The target was tyrosyl-tRNA synthetase from the Terrabacteria group, possibly a single domain of it.

Target sequence: MLEFCLGEVTFPVKLAYLLSASGLCPSSSEGRRQIKGGAVRLDGDHLEDINGEYTQPGDLEGKVLQVGKKKFIRFTVD

Starting antibody Fv, numbered sequentially along each chain: VH: EVQLVQSGAEVKKPGESLKISCQAFGYTDTDDFIEWIRQMPGQGLEWIGLIFLSDSDTNYNENFKGQATLSADKSSSTAYLQWSSLKASDTAMYFCAREDYSYGYGFAFAYWGQGTMVTVSS VL: DVVMTQTPLSLPVTPGEPASISCTSGQSLVDSFGNTLLHWYLQKPGQSPKLLIYKVSNRASGVPDRFSGSGSGTDFTLKISRVEAEDVGVYFCSQRLGDPATFGQGTKLEIK

The predicted pose of the binder on its target:
Amino acid sequence: MLEFCLGEVTFPVKLAYLLSASGLCPSSSEGRRQIKGGAVRLDGDHLEDINGEYTQPGDLEGKVLQVGKKKFIRFTVD
Amino acid sequence: EVQLVQSGAEVKKPGESLKISCQAFGYTDTDDFIEWIRQMPGQGLEWIGLIFLSDSDTNYNENFKGQATLSADKSSSTAYLQWSSLKASDTAMYFCAREDYSYGYGFAFAYWGQGTMVTVSS
Amino acid sequence: DVVMTQTPLSLPVTPGEPASISCTSGQSLVDSFGNTLLHWYLQKPGQSPKLLIYKVSNRASGVPDRFSGSGSGTDFTLKISRVEAEDVGVYFCSQRLGDPATFGQGTKLEIK
């Protein structure tokens, strides 16, 4: 499974930006479409808020962000 | 009912700049895109780019980077298209459009502005 | 960018007769959920484009049932079972897998 280091982003961070920065989506605008399309999950939980935001790395560390059935990334701090 | 109202027609000379507007009425959700599409005379449709109203995040067609600039005023639900250094080949009808997710998540352009005719001639 | 190709580009039709427009895409338009993101727009003379058919076969609100869409993968068809005078205009197919959206060249439907 591919990994993405949270040290590469500045918090607070938008979910749409994480989708782009992690490479799961080619842009944040396409990330927002995937959220509205119901394609985005975090540890299997459906994420619906296209303005979703995370304030600290601890909210994401060790979790798996997913787009559709085949695209996954696991968040790390290092 | 959703309505997109664009600013009036413009007549420009080569080298001048353009700024046209698109204001949304009847549904003011800033959690959506305003997108811009142009149609040159007798020609098809070209997607220019989009802006997300709530935070002004943009994405551009590569063919128009460096020429088109999108901006927004979320308090008035208004998007702007700016075009630097117009050429005669930029003569076109410029449309704004929005998606409507009540059609399912197909990302179709369900709402269109009336268009802004921009004529660039010497 | 996804290339969209329409045929024919000009379509003269006698009122009351059927009409058919072909659209092909340079790649599959199926998304990760199995939706096919192919749409049709009609631009009547002097008007903005309007959504006619979304996701291959679904009629937009207010679109008469004489309009139907079909196809899969890369090959799509718009049919009008009985052309009426109000159907005159330019028909565009379009894809929205992502950015940019791209459009076919348009098919001008005229009454002959």
């Amino acid at each position: 499974m591919l990994e993405f280091c949270l040290g590469e982003v500045t918090f607070p961070v938008k979910l749409a930006y994480l989708l782009s920065a992690s490479g799961l989506c080619p842009s944040s605008s396409e990330g927002r479409r995937q959220i509205k399309g119901g394609a985005v999950r975090l540890d299997g939980d459906h994420l619906e808020d296209i303005n979703g935001e995370y304030t600290q790395p601890g909210d994401l560390e060790g979790k798996v962000l997913q787009v559709g059935k085949k695209k996954f990334i696991r968040f790390t701090v290092d | 009912e959703v309505q997109l109202v664009q600013s009036g027609a413009e007549v420009k000379k080569p080298g001048e700049s353009l700024k046209i507007s698109c204001q949304a009425f009847g549904y003011t959700d800033t959690d959506d895109f305003i997108e811009w599409i142009r149609q040159m005379p007798g020609q098809g449709l070209e997607w220019i780019g989009l802006i997300f109203l709530s935070d002004s995040d943009t994405n551009y067609n590569e063919n128009f980077k460096g020429q088109a600039t999108l901006s927004a005023d979320k308090s008035s639900s208004t998007a702007y298209l700016q075009w630097s250094s117009l050429k005669a080949s930029d003569t076109a009808m410029y449309f704004c459009a929005r998606e409507d997710y009540s059609y399912g998540y197909g990302f179709a352009f369900a709402y269109w502005g009336q268009g802004t005719m921009v004529t660039v001639s010497s | 960018d996804v290339v969209m190709t329409q045929t024919p580009l000009s379509l003269p039709v006698t009122p009351g007769e059927p009409a058919s427009i072909s659209c092909t895409s340079g790649q599959s338009l199926v998304d990760s959920f199995g939706n096919t993101l192919l749409h049709w727009y009609l631009q009547k003379p002097g008007q903005s484009p309007k959504l006619l058919i979304y996701k291959v076969s679904n009629r937009a609100s207010g679109v008469p049932d004489r309009f139907s869409g079909s196809g899969s993968g890369t090959d799509f068809t718009l049919k009008i079972s009985r052309v009426e005078a109000e159907d005159v205009g330019v028909y565009f197919c379009s894809q929205r897998l992502g950015d940019p959206a791209t459009f076919g060249q348009g098919t001008k439907l005229e009454i002959k």

Every structure and every effect on binding described here was predicted by computer, and none was measured.

## Trial 1: Heavy-chain S54P, light-chain D99I

Combining heavy-chain S54P with light-chain D99I made the modelled interface deteriorate sharply. S54, in CDR-H2, had hydrogen-bonded to target N51. D99, in CDR-L3, had formed a salt bridge with target R33, a hydrogen bond with S29 and a backbone hydrogen bond with E30. Proline lacks serine's hydroxyl and isoleucine lacks aspartate's charge, so either change could have been responsible. The variant could not be placed reliably on the target, and the starting design remained the template.

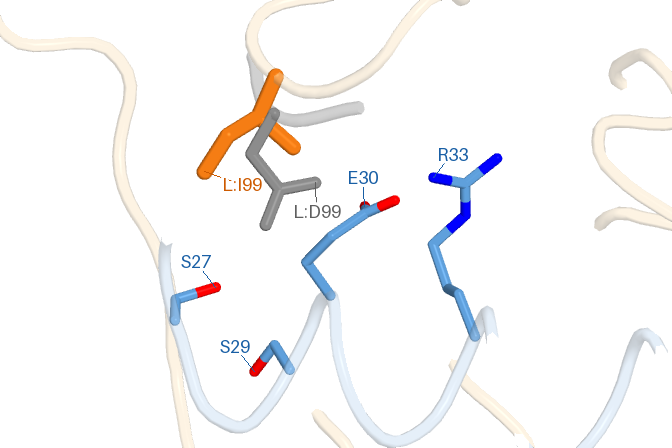
Light-chain D99I near target S27, S29, E30 and R33, with the old side chain gray, the new one orange and target residues blue. Dashes in these pictures mark polar contacts in a single prediction; the text counts only contacts that most of the models share.

## Trial 2: Heavy-chain L50Y

With heavy-chain L50Y, the modelled interface deteriorated severely. This CDR-H2 leucine had rested against S29 in the target's helix. Tyrosine is longer and more rigid and may not have fitted the space, although the predicted complex was too uncertain to show a clash. The leucine stayed.

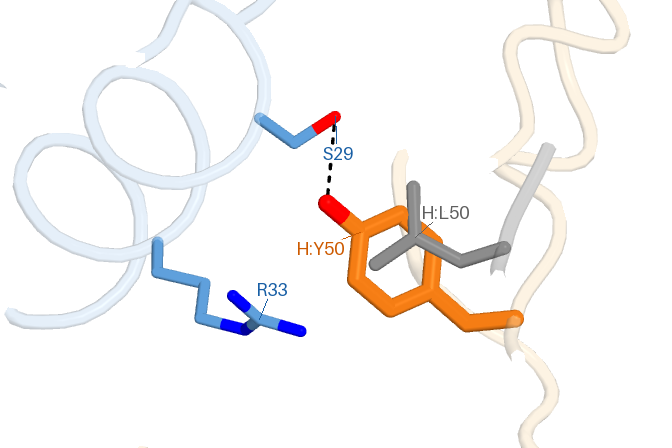
Heavy-chain L50Y beside target S29 and R33.

## Trial 3: Heavy-chain D99T's light-chain position

Light-chain D99T, made alone, caused a large deterioration in the modelled interface. Threonine can still hydrogen-bond, but it is neutral and cannot replace aspartate's salt bridge to target R33. No dependable binding arrangement emerged, suggesting that polarity alone was insufficient here. The template kept D99.

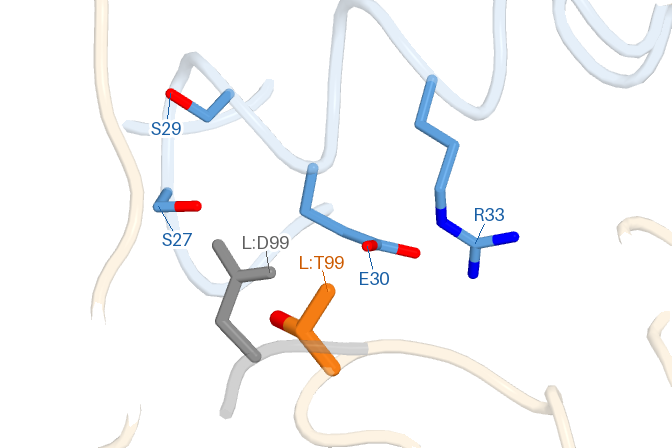
Light-chain D99T with target S27, S29, E30 and R33.

## Trial 4: Heavy-chain D55G

Heavy-chain D55G was tried next, and the modelled interface deteriorated steeply. D55, in CDR-H2, had formed a salt bridge with target R32. Glycine removes that charge and also makes a backbone more flexible, either of which might explain why the antibody's position became uncertain. The change was dropped.

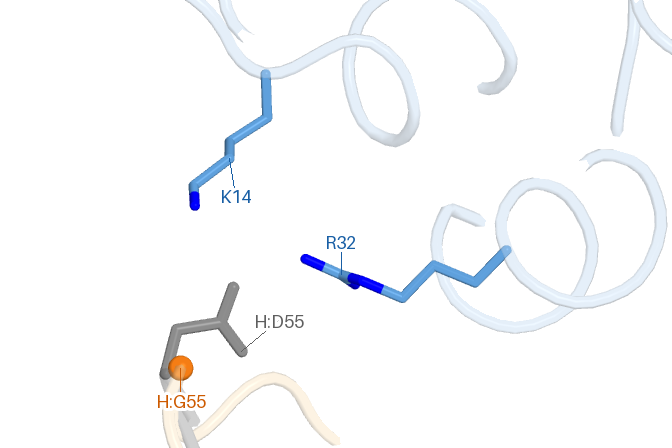
Heavy-chain D55G near target K14 and R32, with the variant overlaid on the earlier design's pose.

## Trial 5: Heavy-chain L50W

Under heavy-chain L50W, the modelled interface deteriorated greatly. Tryptophan put an even larger ring where leucine had met target S29, and again no trustworthy complex was predicted. Together with the tyrosine result, this suggested a snug site with little room for aromatic bulk. L50 was retained.

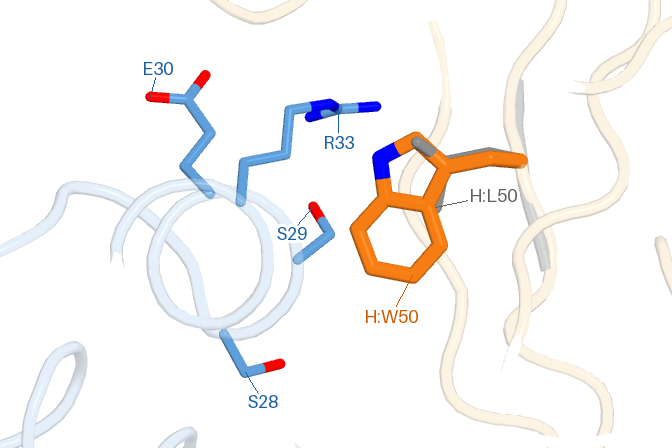
Heavy-chain L50W superimposed on the earlier design's pose, with target S28, S29, E30 and R33.

## Trial 6: Heavy-chain D31N

Heavy-chain D31N left the modelled interface essentially unchanged. In CDR-H1, the aspartate had lain against target I50, hydrogen-bonded to N51 and made a backbone hydrogen bond with K36. Asparagine, similar in shape but neutral, kept the I50 and N51 contacts and lost the bond to K36. This position apparently did not need a charge, but with nothing gained, the template kept D31.

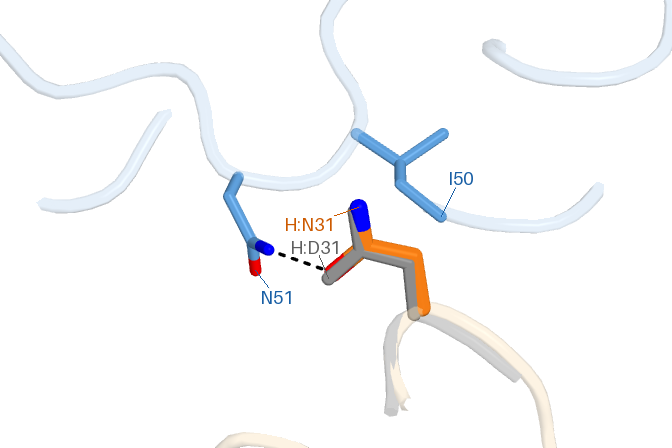
Heavy-chain D31N next to target I50 and N51.

## Trial 7: Heavy-chain D55W

After heavy-chain D55W, the modelled interface deteriorated heavily. Tryptophan can stack against arginine, yet exchanging the salt bridge to target R32 for a ring gave no reliable complex. Since both tiny glycine and bulky tryptophan had fared badly, the missing negative charge was the simplest shared explanation. D55 stayed.

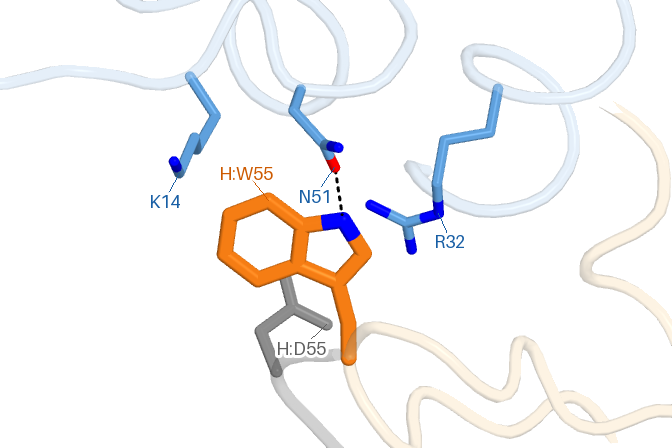
Heavy-chain D55W among target K14, R32 and N51.

## Trial 8: Light-chain D99Y

Light-chain D99Y also made the modelled interface deteriorate, though less drastically than threonine had. Tyrosine offers a hydroxyl and a broad ring but no charge to pair with target R33, and the antibody's placement was again doubtful. Every neutral replacement so far had been unfavorable, pointing to a need for an acid here. The template was unchanged.

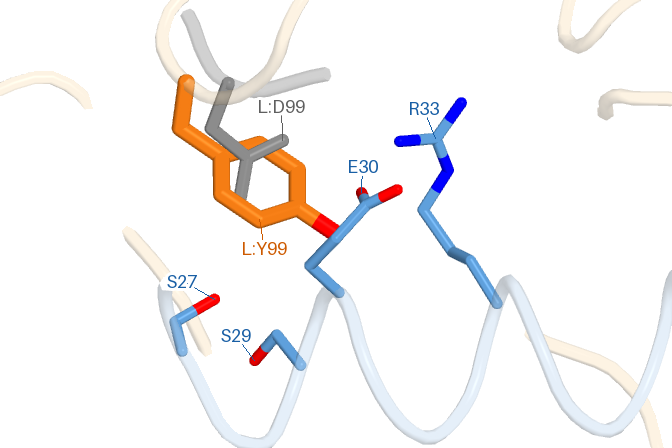
Light-chain D99Y facing target S27, S29, E30 and R33.

## Trial 9: Heavy-chain Y101Q and Y105R

When heavy-chain Y101Q and Y105R were made together, the modelled interface improved. Both CDR-H3 tyrosines had leaned on target K36, and Y105 on G37 as well. Q101 only grazed K36, while R105 made no consistent target contact.

The surroundings shifted too. Target K36 exchanged its salt bridge with heavy-chain D32 for one with heavy-chain E99. Heavy-chain D31 settled against target N51, while also coming near the like-charged D49. Removing the rings may have let K36 find a better partner, but neither change could be credited separately. This variant became the template.

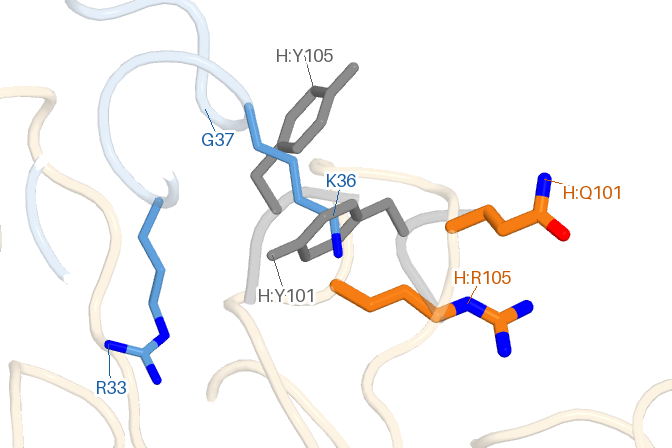
Heavy-chain Y101Q and Y105R with target R33, K36 and G37.

## Trial 10: Heavy-chain E35T, D100L and F107W

Heavy-chain E35T, D100L and F107W together made the modelled interface deteriorate markedly. E35, in CDR-H1, had formed a salt bridge with target R33. In CDR-H3, D100 had made a backbone hydrogen bond with target K36, and F107 had pressed against R33 and K36. Losing two acids while enlarging a ring plausibly disturbed both charge and fit around these basic residues. With no credible complex to inspect, the damage could not be traced to one change, and all three were discarded.

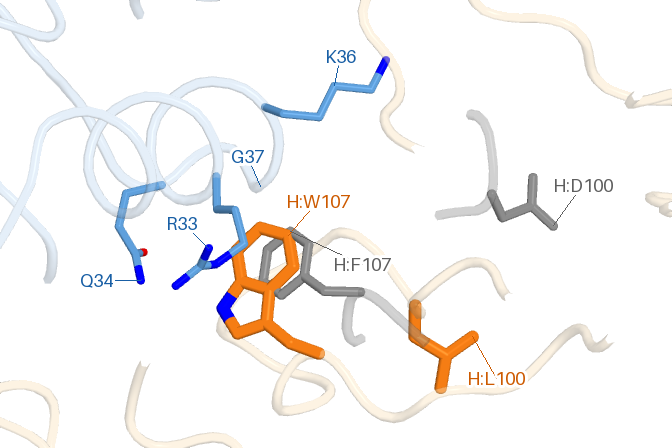
Heavy-chain F107W and D100L near target R33, Q34, K36 and G37.

## Trial 11: Heavy-chain F33W and D57Y

The modelled interface deteriorated when heavy-chain F33W was paired with D57Y. F33, in CDR-H1, had sat against target S29 and R32, whereas tryptophan contacted R33 and K36. D57, in CDR-H2, had made a hydrogen bond with target S28 and a salt bridge with R32. Tyrosine replaced these with packing against S28, S29 and R32.

Elsewhere, heavy-chain E35 and E99 both lost their salt bridges to target R33, and heavy-chain D31 no longer packed against N51. Salt bridges gained from heavy-chain D32 to target K36 and from D55 to K14 apparently did not compensate. This suggested that the charge pairs at the two arginines mattered more than added aromatic surface. Neither change was kept.

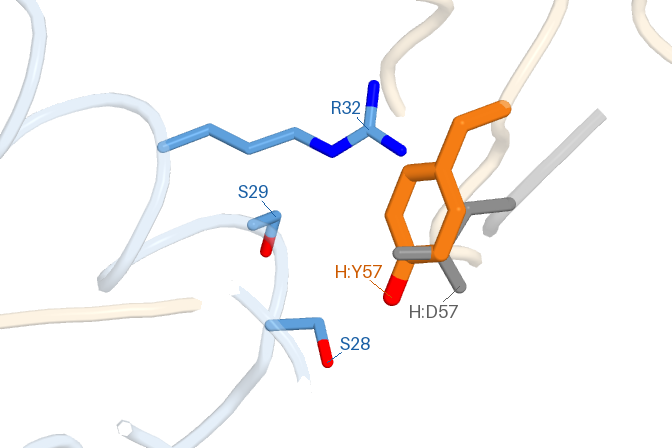
Heavy-chain D57Y alongside target S28, S29 and R32.

## Trial 12: Heavy-chain F33K

Heavy-chain F33K brought a severe deterioration in the modelled interface. It removed the ring lying against target S29 and R32 and introduced a positive charge near R32 and R33. Lost packing and repulsion were both plausible causes, though the predicted arrangement was too unsure to tell them apart. F33 remained in the template.

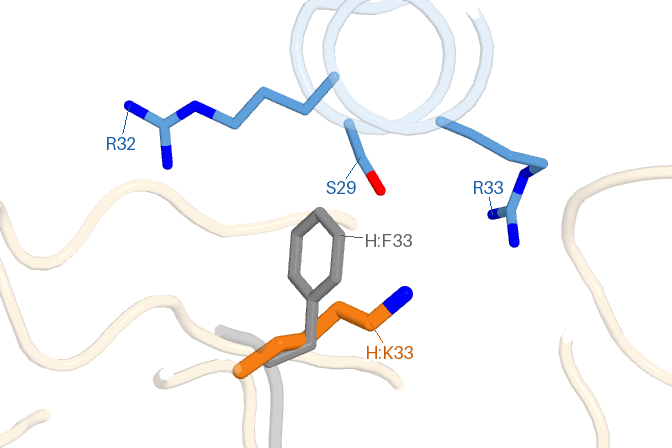
Heavy-chain F33K close to target S29, R32 and R33.

## Trial 13: Heavy-chain R105Y, light-chain G98V and D99E

With heavy-chain R105Y and light-chain G98V and D99E, the modelled interface improved. The restored Y105, like the arginine, had no lasting target contact, and V98 merely brushed target E30, as glycine had.

Light-chain E99 kept the aspartate's salt bridge to target R33 and its hydrogen bonds with S29 and E30, while remaining near E30's like charge. It also added a hydrogen bond to S27 and packing against E30. Meanwhile, heavy-chain D32 regained its salt bridge with target K36, and heavy-chain D31 lost its packing on I50 and N51. A longer acid that preserved the charge was an attractive explanation, but D99E was not tested alone. All three changes entered the template.

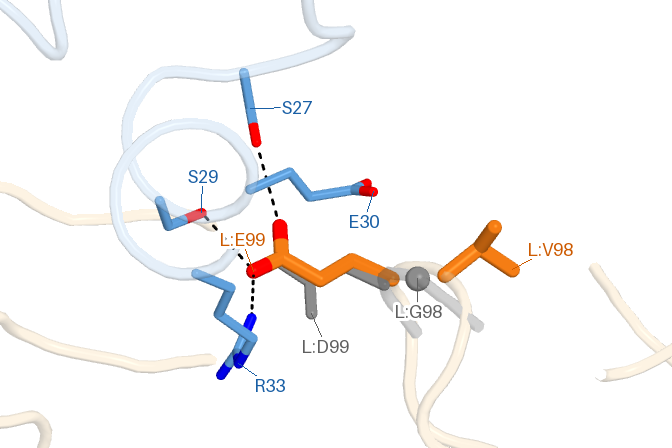
Light-chain D99E and G98V with target S27, S29, E30 and R33.

## Trial 14: Heavy-chain S102T

Heavy-chain S102T improved the modelled interface. Serine and threonine alike made only marginal contact with target K36, so the contacts did not explain the gain. Threonine's branched side chain may have steadied CDR-H3. The change was carried forward.

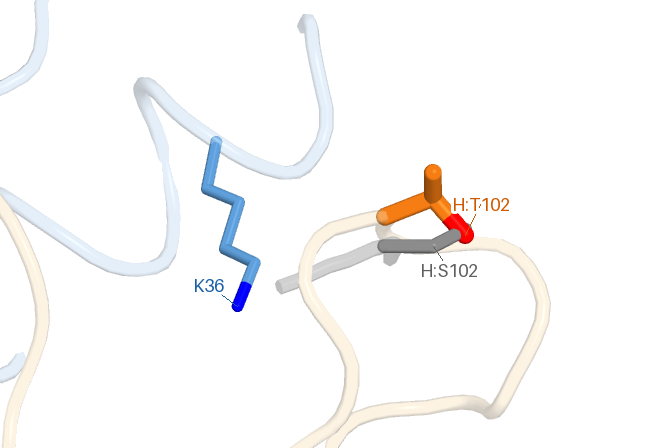
Heavy-chain S102T near target K36.

## Trial 15: Heavy-chain Y103A

On making heavy-chain Y103A, the modelled interface improved. The CDR-H3 tyrosine had rested on target G37, whereas alanine packed against K36. Trimming the ring to a methyl group may have let the loop sit more comfortably against this end of the helix. The variant became the template.

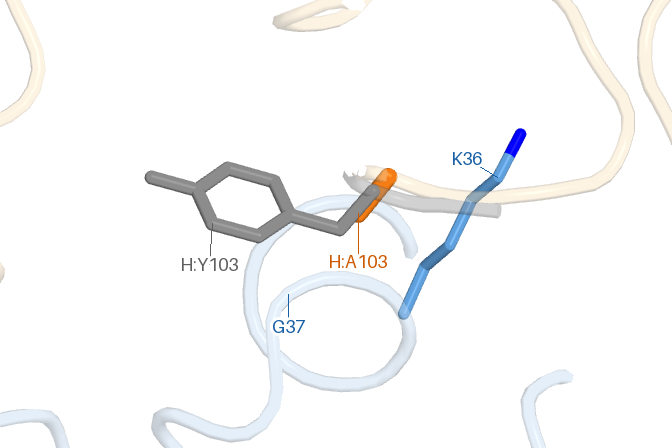
Heavy-chain Y103A beside target K36 and G37.

## What the predictions favored

The best design overall came from trial 15, with a confidently modelled interface greatly improved over the start. It carried heavy-chain Y101Q, S102T and Y103A and light-chain G98V and D99E.

Final sequence: VH: EVQLVQSGAEVKKPGESLKISCQAFGYTDTDDFIEWIRQMPGQGLEWIGLIFLSDSDTNYNENFKGQATLSADKSSSTAYLQWSSLKASDTAMYFCAREDQTAGYGFAFAYWGQGTMVTVSS VL: DVVMTQTPLSLPVTPGEPASISCTSGQSLVDSFGNTLLHWYLQKPGQSPKLLIYKVSNRASGVPDRFSGSGSGTDFTLKISRVEAEDVGVYFCSQRLVEPATFGQGTKLEIK

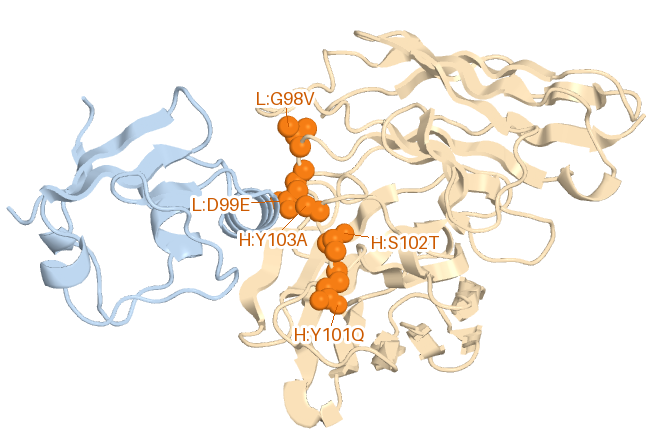
The whole final complex, with the target pale blue, the binder pale orange and side chains that differ from the start shown as orange spheres.

The predictions favored acids around the target's basic helix. Heavy-chain D55 and D57 paired with R32, while heavy-chain E35 and E99 and light-chain E99 paired with R33. Heavy-chain E99 also reached K36. Light-chain position 99 accommodated either aspartate or glutamate, with the longer side chain reaching target S27.

Packing along the helix came from heavy-chain F33, L50 and F107, where the original side chains fared best. At the target loop bearing I50 and N51, heavy-chain F52 supplied packing, S54 supplied a hydrogen bond, and position 31 tolerated aspartate or asparagine. Near target K36, the predictions favored the compact heavy-chain T102 and A103.

They argued against neutralizing the acids that face target R32 and R33, placing lysine at heavy-chain position 33, or putting a large ring at heavy-chain position 50. The preferred binder kept its charge pairs and close packing along the helix, with less bulk at the tip of CDR-H3.